# Side-chain changes in a minibinder against an IraD/Gp25-like protein

The target was an IraD/Gp25-like domain-containing protein from Hyphomicrobiales, possibly a single domain of it.

Target sequence: MVQIDYLHWQHKVTLGANAAWGEIAVGLDDLHQAVRIIVLTPKRSVPTEPEKFCDALDYIDRPPAVAIPAIKRAVWDAITLWEPRIVLDGIEAEMVDLAHYAITISWHPVEGVLKEIQRTKVLLQEAA

Starting minibinder sequence: SPSLEEELEELAKKAKDAESIEKAAREMAEKVVEYLKKHGLFKSRKAMMSIATEVPKMLSKLADEGILTEEQRRKLLQKFMQELMKLMQ

Predicted structure:
């Protein structure tokens, strides 16, 4: 049930379902979803693996000058540690309302013939 | 004798430009693997979780102290993880 099992499932589906034709395109959709999951899943949400995933939500209530750098660092580190199939190119964070941040994550797959920059957009906000 | 953390910290301080970042990342990953093999922890899930916890924290400390820029810190962490994964395969 942990992220490791999810990664193995994505890898298996990508190789099997798309071997004859566009497996990279199907794999990209799964990678976008993996990135969103990592960013939106707070650390300590998985009791057996309390260091997975991302503590960016801890910072959304801080002043923006402190929050934005902390959010960018937390997101960068979480994706770097927990999604090894991509290379991060950049992270942009923008406060769109009080305690609401729009995050744009630029990345490309480690494997592939062409390095095509992907952008995953995530909204960080506190759940009610 | 220096701890693994002290050895990694000294290597990380050398990561300034693209070439030195790649060199430091590779040497850090090699030191981690060497340490894990020496202590019977190679490919241990618990040991990998400790690395996932401690290395980013050490690099953040260096950046907070002004020894690394945030850009240097981010690039070093990313390259370190890439090199580590190559050695773990």
């Amino acid at each position: 049930m942990v992220q490791i099992d999810y990664l193995h499932w994505q890898h298996k589906v990508t190789l099997g379902a798309n071997a004859a034709w566009g497996e990279i395109a199907v794999g990209l959709d799964d990678l976008h979803q993996a990135v969103r999951i990592i960013v939106l899943t707070p650390k300590r949400s998985v009791p057996t693996e309390p260091e997975k995933f991302c503590d960016a939500l801890d910072y959304i209530d801080r002043p923006p000058a402190v929050a934005i750098p902390a959010i960018k660092r937390a997101v960068w580190d979480a994706i770097t540690l927990w999604e090894p199939r991509i290379v991060l190119d950049g992270i942009e964070a923008e406060m769109v309302d009080l305690a609401h941040y729009a995050i744009t994550i630029s990345w490309h797959p480690v494997e592939g013939v062409l390095k095509e920059i992907q952008r995953t957009k995530v909204l960080l906000q506190e759940a009610a | 004798s220096p701890s693994l953390e002290e050895e990694l910290e000294e290597l990380a301080k050398k990561a300034k430009d693209a070439e030195s970042i790649e060199k430091a990342a590779r040497e850090m990953a090699e030191k981690v693997v060497e340490y894990l093999k020496k202590h019977g922890l190679f490919k241990s899930r618990k040991a990998m979780m400790s690395i996932a916890t401690e290395v980013p924290k050490m690099l953040s400390k260096l950046a907070d102290e002004g020894i690394l820029t945030e850009e240097q810190r981010r690039k070093l962490l990313q390259k370190f993880m890439q090199e580590l994964m190559k050695l773990m395969q």

All structures and binding outcomes described here were predicted by computation, and none was measured.

## Binder helix 4 against the target helix

The first step made the change M81Q in helix 4 of the binder, where the methionine had rested against T80 and L81 of a target helix. Carrying M81Q, the binder was predicted to bind far worse than its parent, the starting design. No reliable pose emerged. Glutamine is close to methionine in length but ends in a polar amide, which was probably costly to bury against a leucine and a threonine methyl group.

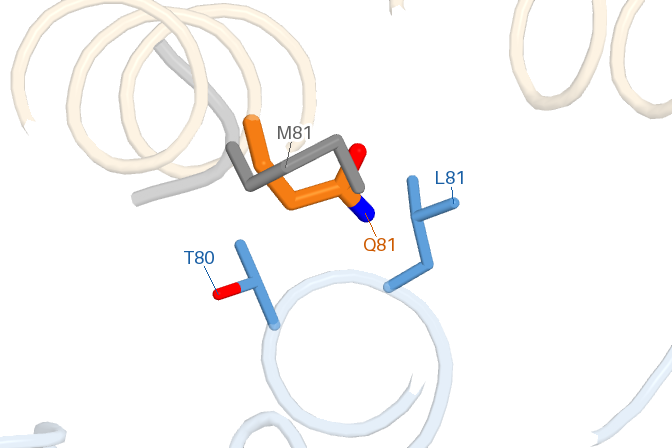
M81Q beside target T80 and L81, with the old side chain in gray, the new one in orange and the target's residues in blue. In every panel, a dashed line is a polar contact in that particular model; the text counts only contacts that most of the models share.

The second step combined E70D/L77I, both in helix 4. Binder E70 had formed a salt bridge with target R73, and binder L77 had lain against target D77 and T80. This variant fell far below the parent in predicted binding and could not be placed on the target with confidence. Although both changes look conservative, aspartate has a shorter reach than glutamate, and isoleucine branches closer to the backbone than leucine. Either could have spoiled the fit.

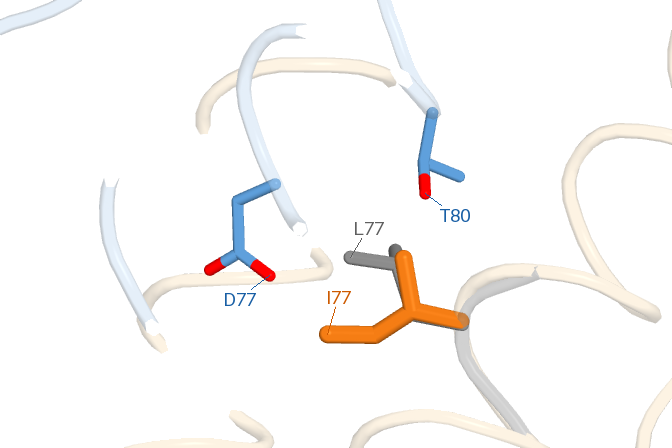
L77I near target D77 and T80, with the variant laid onto the parent's pose.

The third step, R74E/L77F, altered the same leucine along with binder R74, which had packed against target W76 and shared a hydrogen bond with it involving the backbone. The binder with this pair was expected to underperform the parent by a wide margin. Its pose was again uncertain. A rigid phenyl ring may have been too bulky at position 77, or glutamate may have been a poor cover for the tryptophan and an unwelcome neighbour for target D77.

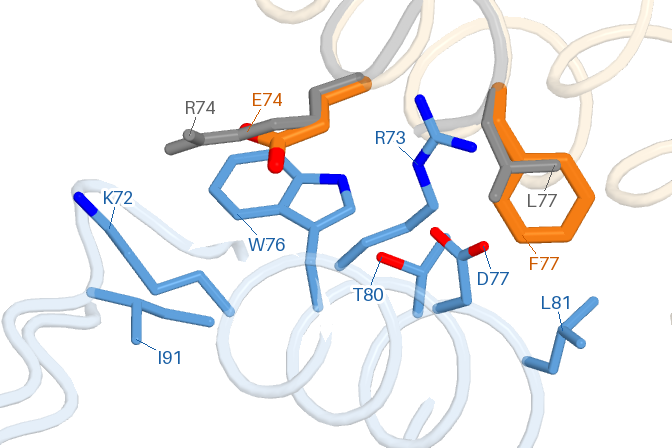
R74E/L77F among target residues including R73, W76, D77 and T80, with the variant laid onto the parent's pose.

## The contacts at target E49, T80 and L81

The fourth step introduced R45I in helix 3 of the binder, where the arginine had lain along target E49 and formed a salt bridge with it. With R45I, the binder was predicted to bind worse than the parent. The isoleucine found no lasting partner, and binder M49 lost its contact with target E51. A short, uncharged side chain apparently could not replace arginine's reach toward this acidic part of the target.

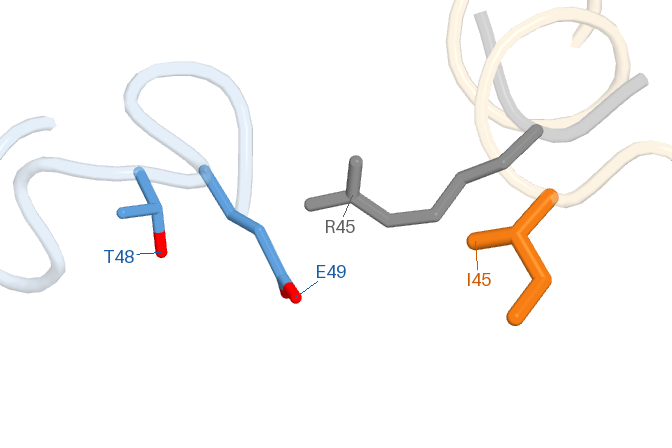
R45I beside target T48 and E49.

The fifth step, M81L, returned to the binder methionine that sat on target T80 and L81. The resulting design trailed the parent in computed binding. Leucine touched the same two residues, but the pose shifted: binder Q78 gained a contact with target T80, while binder L77 lost its own and binder P56 parted from target L81. Hydrophobicity alone therefore seemed insufficient, and the slender, flexible shape of methionine probably helped its neighbours settle into place.

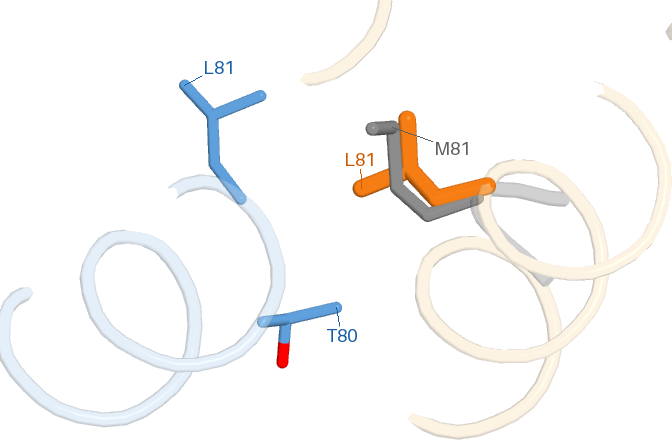
M81L against target T80 and L81.

The sixth step, R45W/R74E, replaced both the binder arginine paired with target E49 and the one lying on target W76. The binder with both changes was predicted to fall far short of the parent, and no dependable pose was found. Removing two positive charges and adding a negative one plausibly suited this acid-bearing surface poorly. R74E had now appeared in two heavily penalized variants, but never alone, so its share remained uncertain.

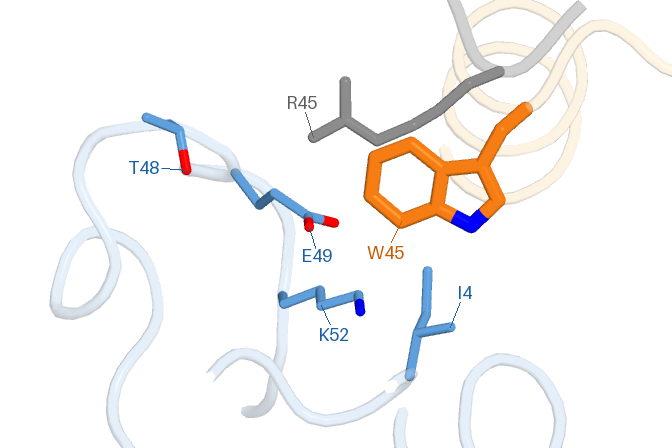
R45W near target T48, E49 and K52, with the variant laid onto the parent's pose.

The seventh step, M81W, put a large aromatic side chain where the binder methionine had met target T80 and L81. Carrying it, the binder was expected to bind far more weakly than the parent. The complex had no well-defined arrangement, perhaps because the indole ring was too large for the space. Polar, branched and bulky replacements had all fared worse than methionine, which suggested a site selective for shape as well as nonpolar character. The starting design remained the parent.

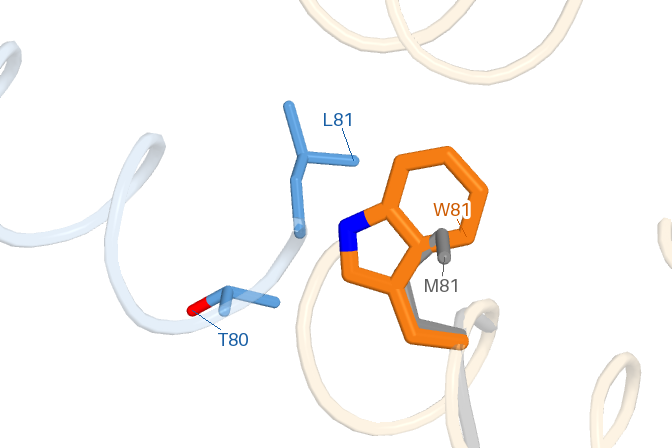
M81W near target T80 and L81, with the variant laid onto the parent's pose.

## The target strand and the contacts at E51 and W76

The eighth step combined E30K/Q82L. Binder E30, in helix 2, had no persistent contact with the target, and binder Q82, in helix 4, only grazed V87 on a target strand. This variant far outperformed the parent in predicted binding and became the new parent. L82 packed against V87, while K30 still had no regular partner. Binder T53 also took over from binder M49 in touching target E51. Pairing leucine with a nonpolar valine offered the most direct explanation, although the charge reversal at position 30 was not tested separately and may have contributed.

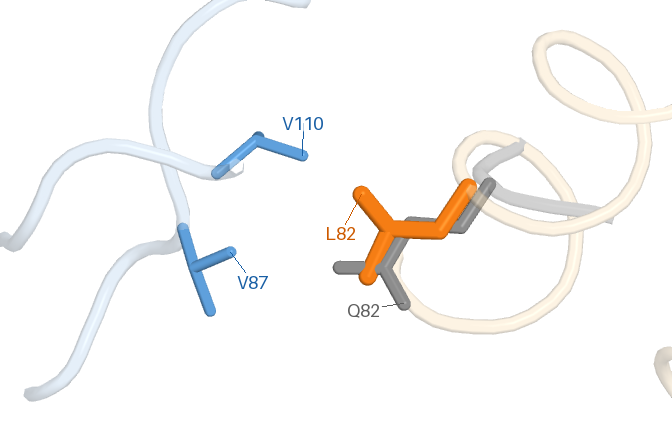
Q82L beside target V87 and V110.

The ninth step applied T53I/R74M. Binder T53, in helix 3, had rested on E51 in a target loop, and binder R74 on target W76. The binder with this pair was predicted to outbind the parent, and both changes were carried forward. I53 still touched E51, and M74 kept both the packing and the backbone hydrogen bond with W76, so the contacts did not explain the gain. Either new side chain may have buried nonpolar surface more effectively. Position 74 evidently did not require a positive charge.

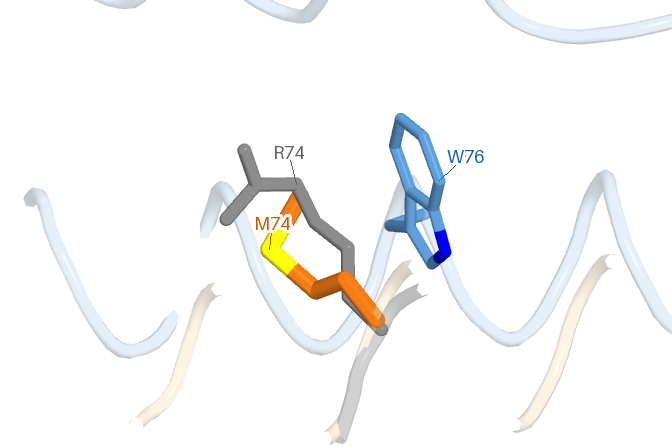
R74M against target W76.

The tenth step, I53K/D64S, altered two helix 3 residues of the binder: the isoleucine on target E51 and an aspartate that had formed a salt bridge with target R73. With these changes, the binder was predicted to bind far worse than the parent. K53 only brushed E51, despite their opposite charges, and S64 had no stable contact. The loss of packing, of the salt bridge, or of both probably accounted for the decline.

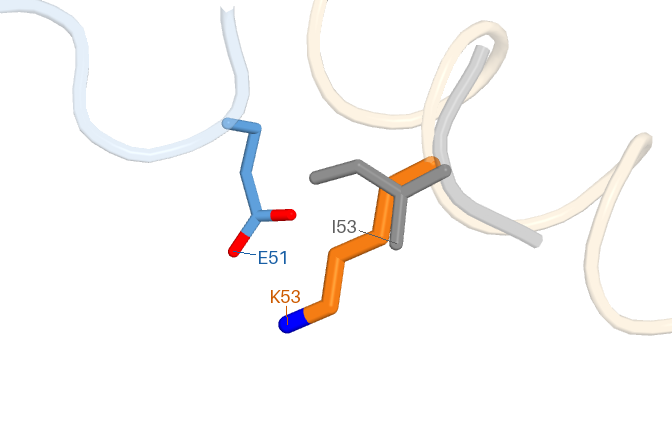
I53K beside target E51.

The eleventh step paired M74R/Q78K in helix 4. Binder M74 had lain on target W76, while binder Q78 had packed against target W76, V87 and L88 and hydrogen-bonded to the L88 backbone. The variant ranked far beneath the parent in computed binding and yielded no trustworthy pose. Since arginine at position 74 had been compatible with a defined pose earlier, Q78K was the likelier cause, though it was not isolated. Lysine cannot both donate and accept hydrogen bonds as an amide does, and it would bring a charge into largely nonpolar surroundings.

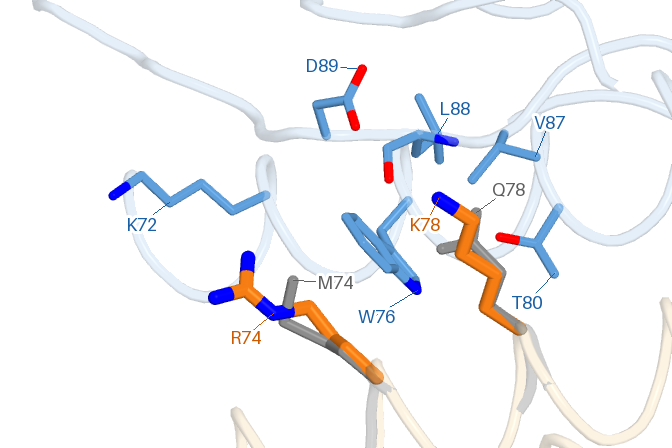
M74R/Q78K among target residues including W76, V87 and L88, with the variant laid onto the parent's pose.

## Binder helix 3 beside target D77 and L81

The twelfth step made the change S60W, replacing a binder serine that had hydrogen-bonded to target R73. The binder with S60W was expected to underperform the parent severely. The tryptophan nevertheless packed against target R73 and hydrogen-bonded to target D77, while binder R45 came near the similarly charged target K52. These contacts did not readily account for so large a loss. The bulky ring may have disturbed the charge pairs around target R73 and D77.

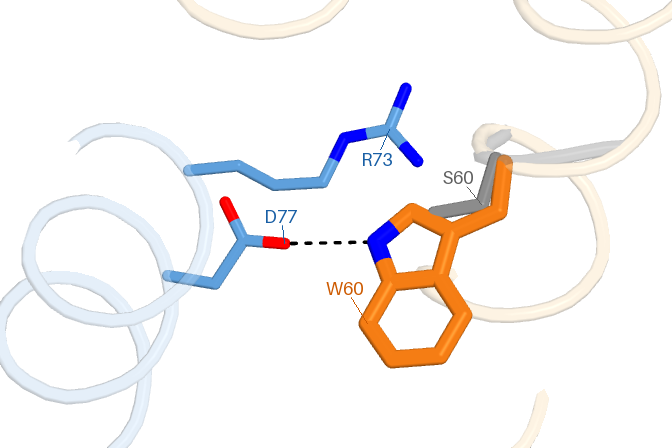
S60W near target R73 and D77, with the parent binder laid onto the new pose.

The thirteenth step introduced P56R, where the binder proline had touched target L81. Carrying P56R, the binder was predicted to bind better than the parent, which it then replaced. The arginine kept the L81 contact and added both packing and a salt bridge with target D77, although it lay near the positive target K43. Elsewhere, binder M49 reached target L81, binder I53 reached target W82, and binder K57 formed a salt bridge with target E51, while binder S60 lost its hydrogen bond to target R73. Arginine probably suited this spot because its aliphatic stem could cover the leucine while its tip met the aspartate. Removing a proline may also have let helix 3 sit more favorably.

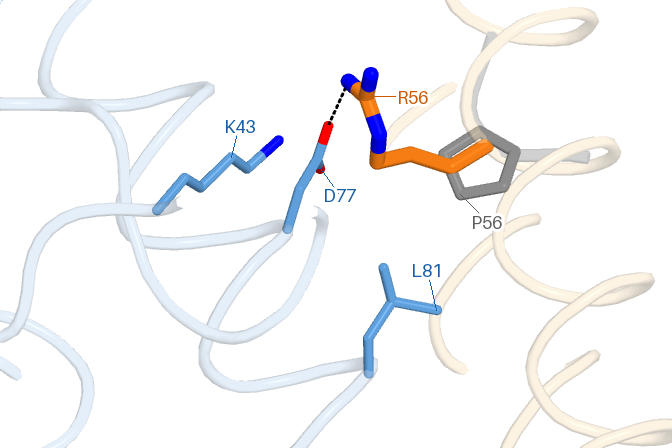
P56R among target K43, D77 and L81.

The fourteenth step, A52G, removed a methyl group in helix 3 that had made only glancing contact with target L81. This design roughly matched the parent in predicted binding and was not retained. Glycine remained at the fringe of L81, suggesting that the methyl group had added little to the interface.

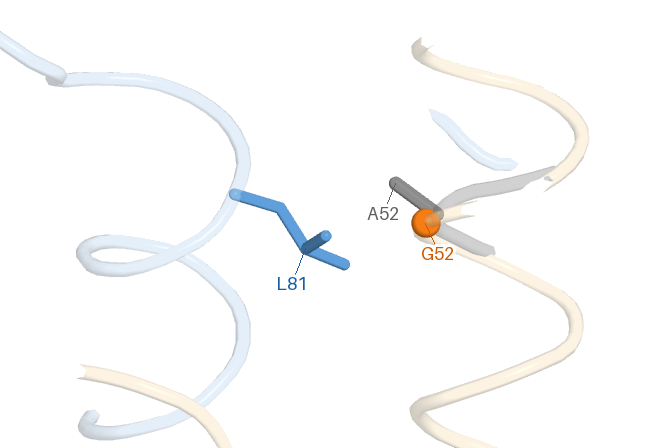
A52G beside target L81.

## The contacts at target V87, E51 and R73

The fifteenth step, L82F, enlarged the binder side chain that had packed against target V87. The binder with L82F was predicted to bind about as well as the parent, so leucine was kept. Phenylalanine gave up the V87 contact and only skimmed V110 in a target loop. The contacts did not show why this cost so little, but the site appeared to have room for more than one hydrophobic shape.

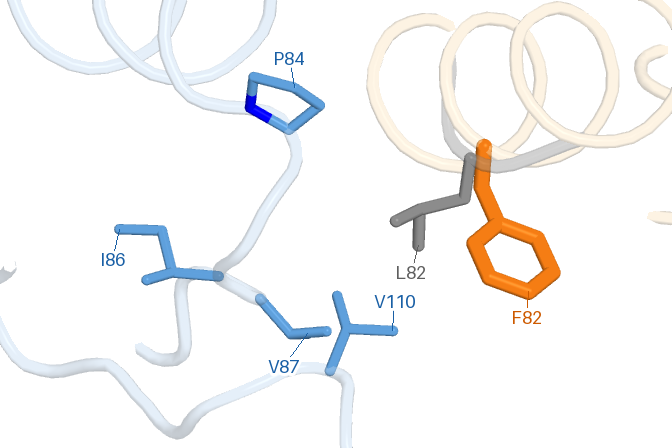
L82F among target P84, I86, V87 and V110.

The sixteenth step, K57G/E70S, replaced two salt-bridging residues of the binder: K57 in helix 3, paired with target E51, and E70 in helix 4, paired with target R73. Carrying both changes, the binder was expected to bind worse than the parent, which was retained. Neither new residue held a contact, although binder S60 regained its hydrogen bond to target R73. That bond apparently could not offset the loss of two charge pairs, and glycine may also have loosened the helix.

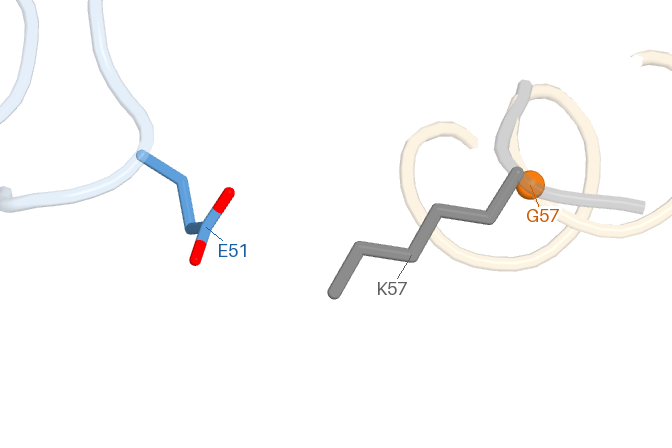
K57G beside target E51.

## The interface as a whole

The best design was the one reached at the thirteenth step, carrying E30K/T53I/P56R/R74M/Q82L. It was predicted to bind far better than the starting design, with a confidently modelled interface.

Final minibinder sequence: SPSLEEELEELAKKAKDAESIEKAAREMAKKVVEYLKKHGLFKSRKAMMSIAIEVRKMLSKLADEGILTEEQRMKLLQKFMLELMKLMQ

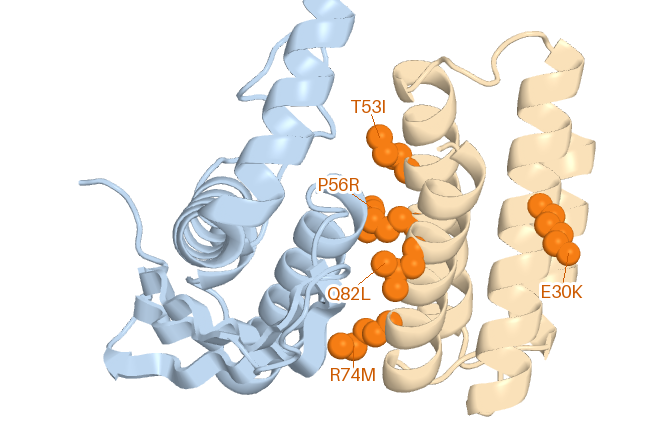
The final complex, with the target in pale blue, the binder in pale orange and the side chains that differ from the start as orange spheres.

The predictions favored a closely fitted, largely nonpolar face on binder helix 4. Methionine at position 81, over target T80 and L81, was preferred to every replacement tried. Around it, the best design placed M74 on target W76, L77 on target D77 and T80, and M85 on target P84, with Q78 supplying an amide to the backbone of target L88. Near target V87, position 82 accepted leucine or phenylalanine.

On helix 3, the predictions favored nonpolar residues beside target L81 and W82, supplied by M49 and I53, and an arginine at position 56 that could span target L81 and D77. Complementary charges completed the interface, with binder K57 facing target E51 and binder D64 and E70 facing target R73. Binder R73 also paired with target D77, though it was never varied. Arginine was preferred to isoleucine at position 45, even though its early salt bridge to target E49 was not among the final contacts.

The clearest things to avoid, according to the predictions, were polar, branched or bulky residues at binder position 81 and tryptophan at position 60. Glutamate at 74, lysine at 53 or 78, isoleucine or phenylalanine at 77, and shorter side chains at 57, 64 or 70 were also disfavored, though only in paired changes, which left their individual costs unresolved.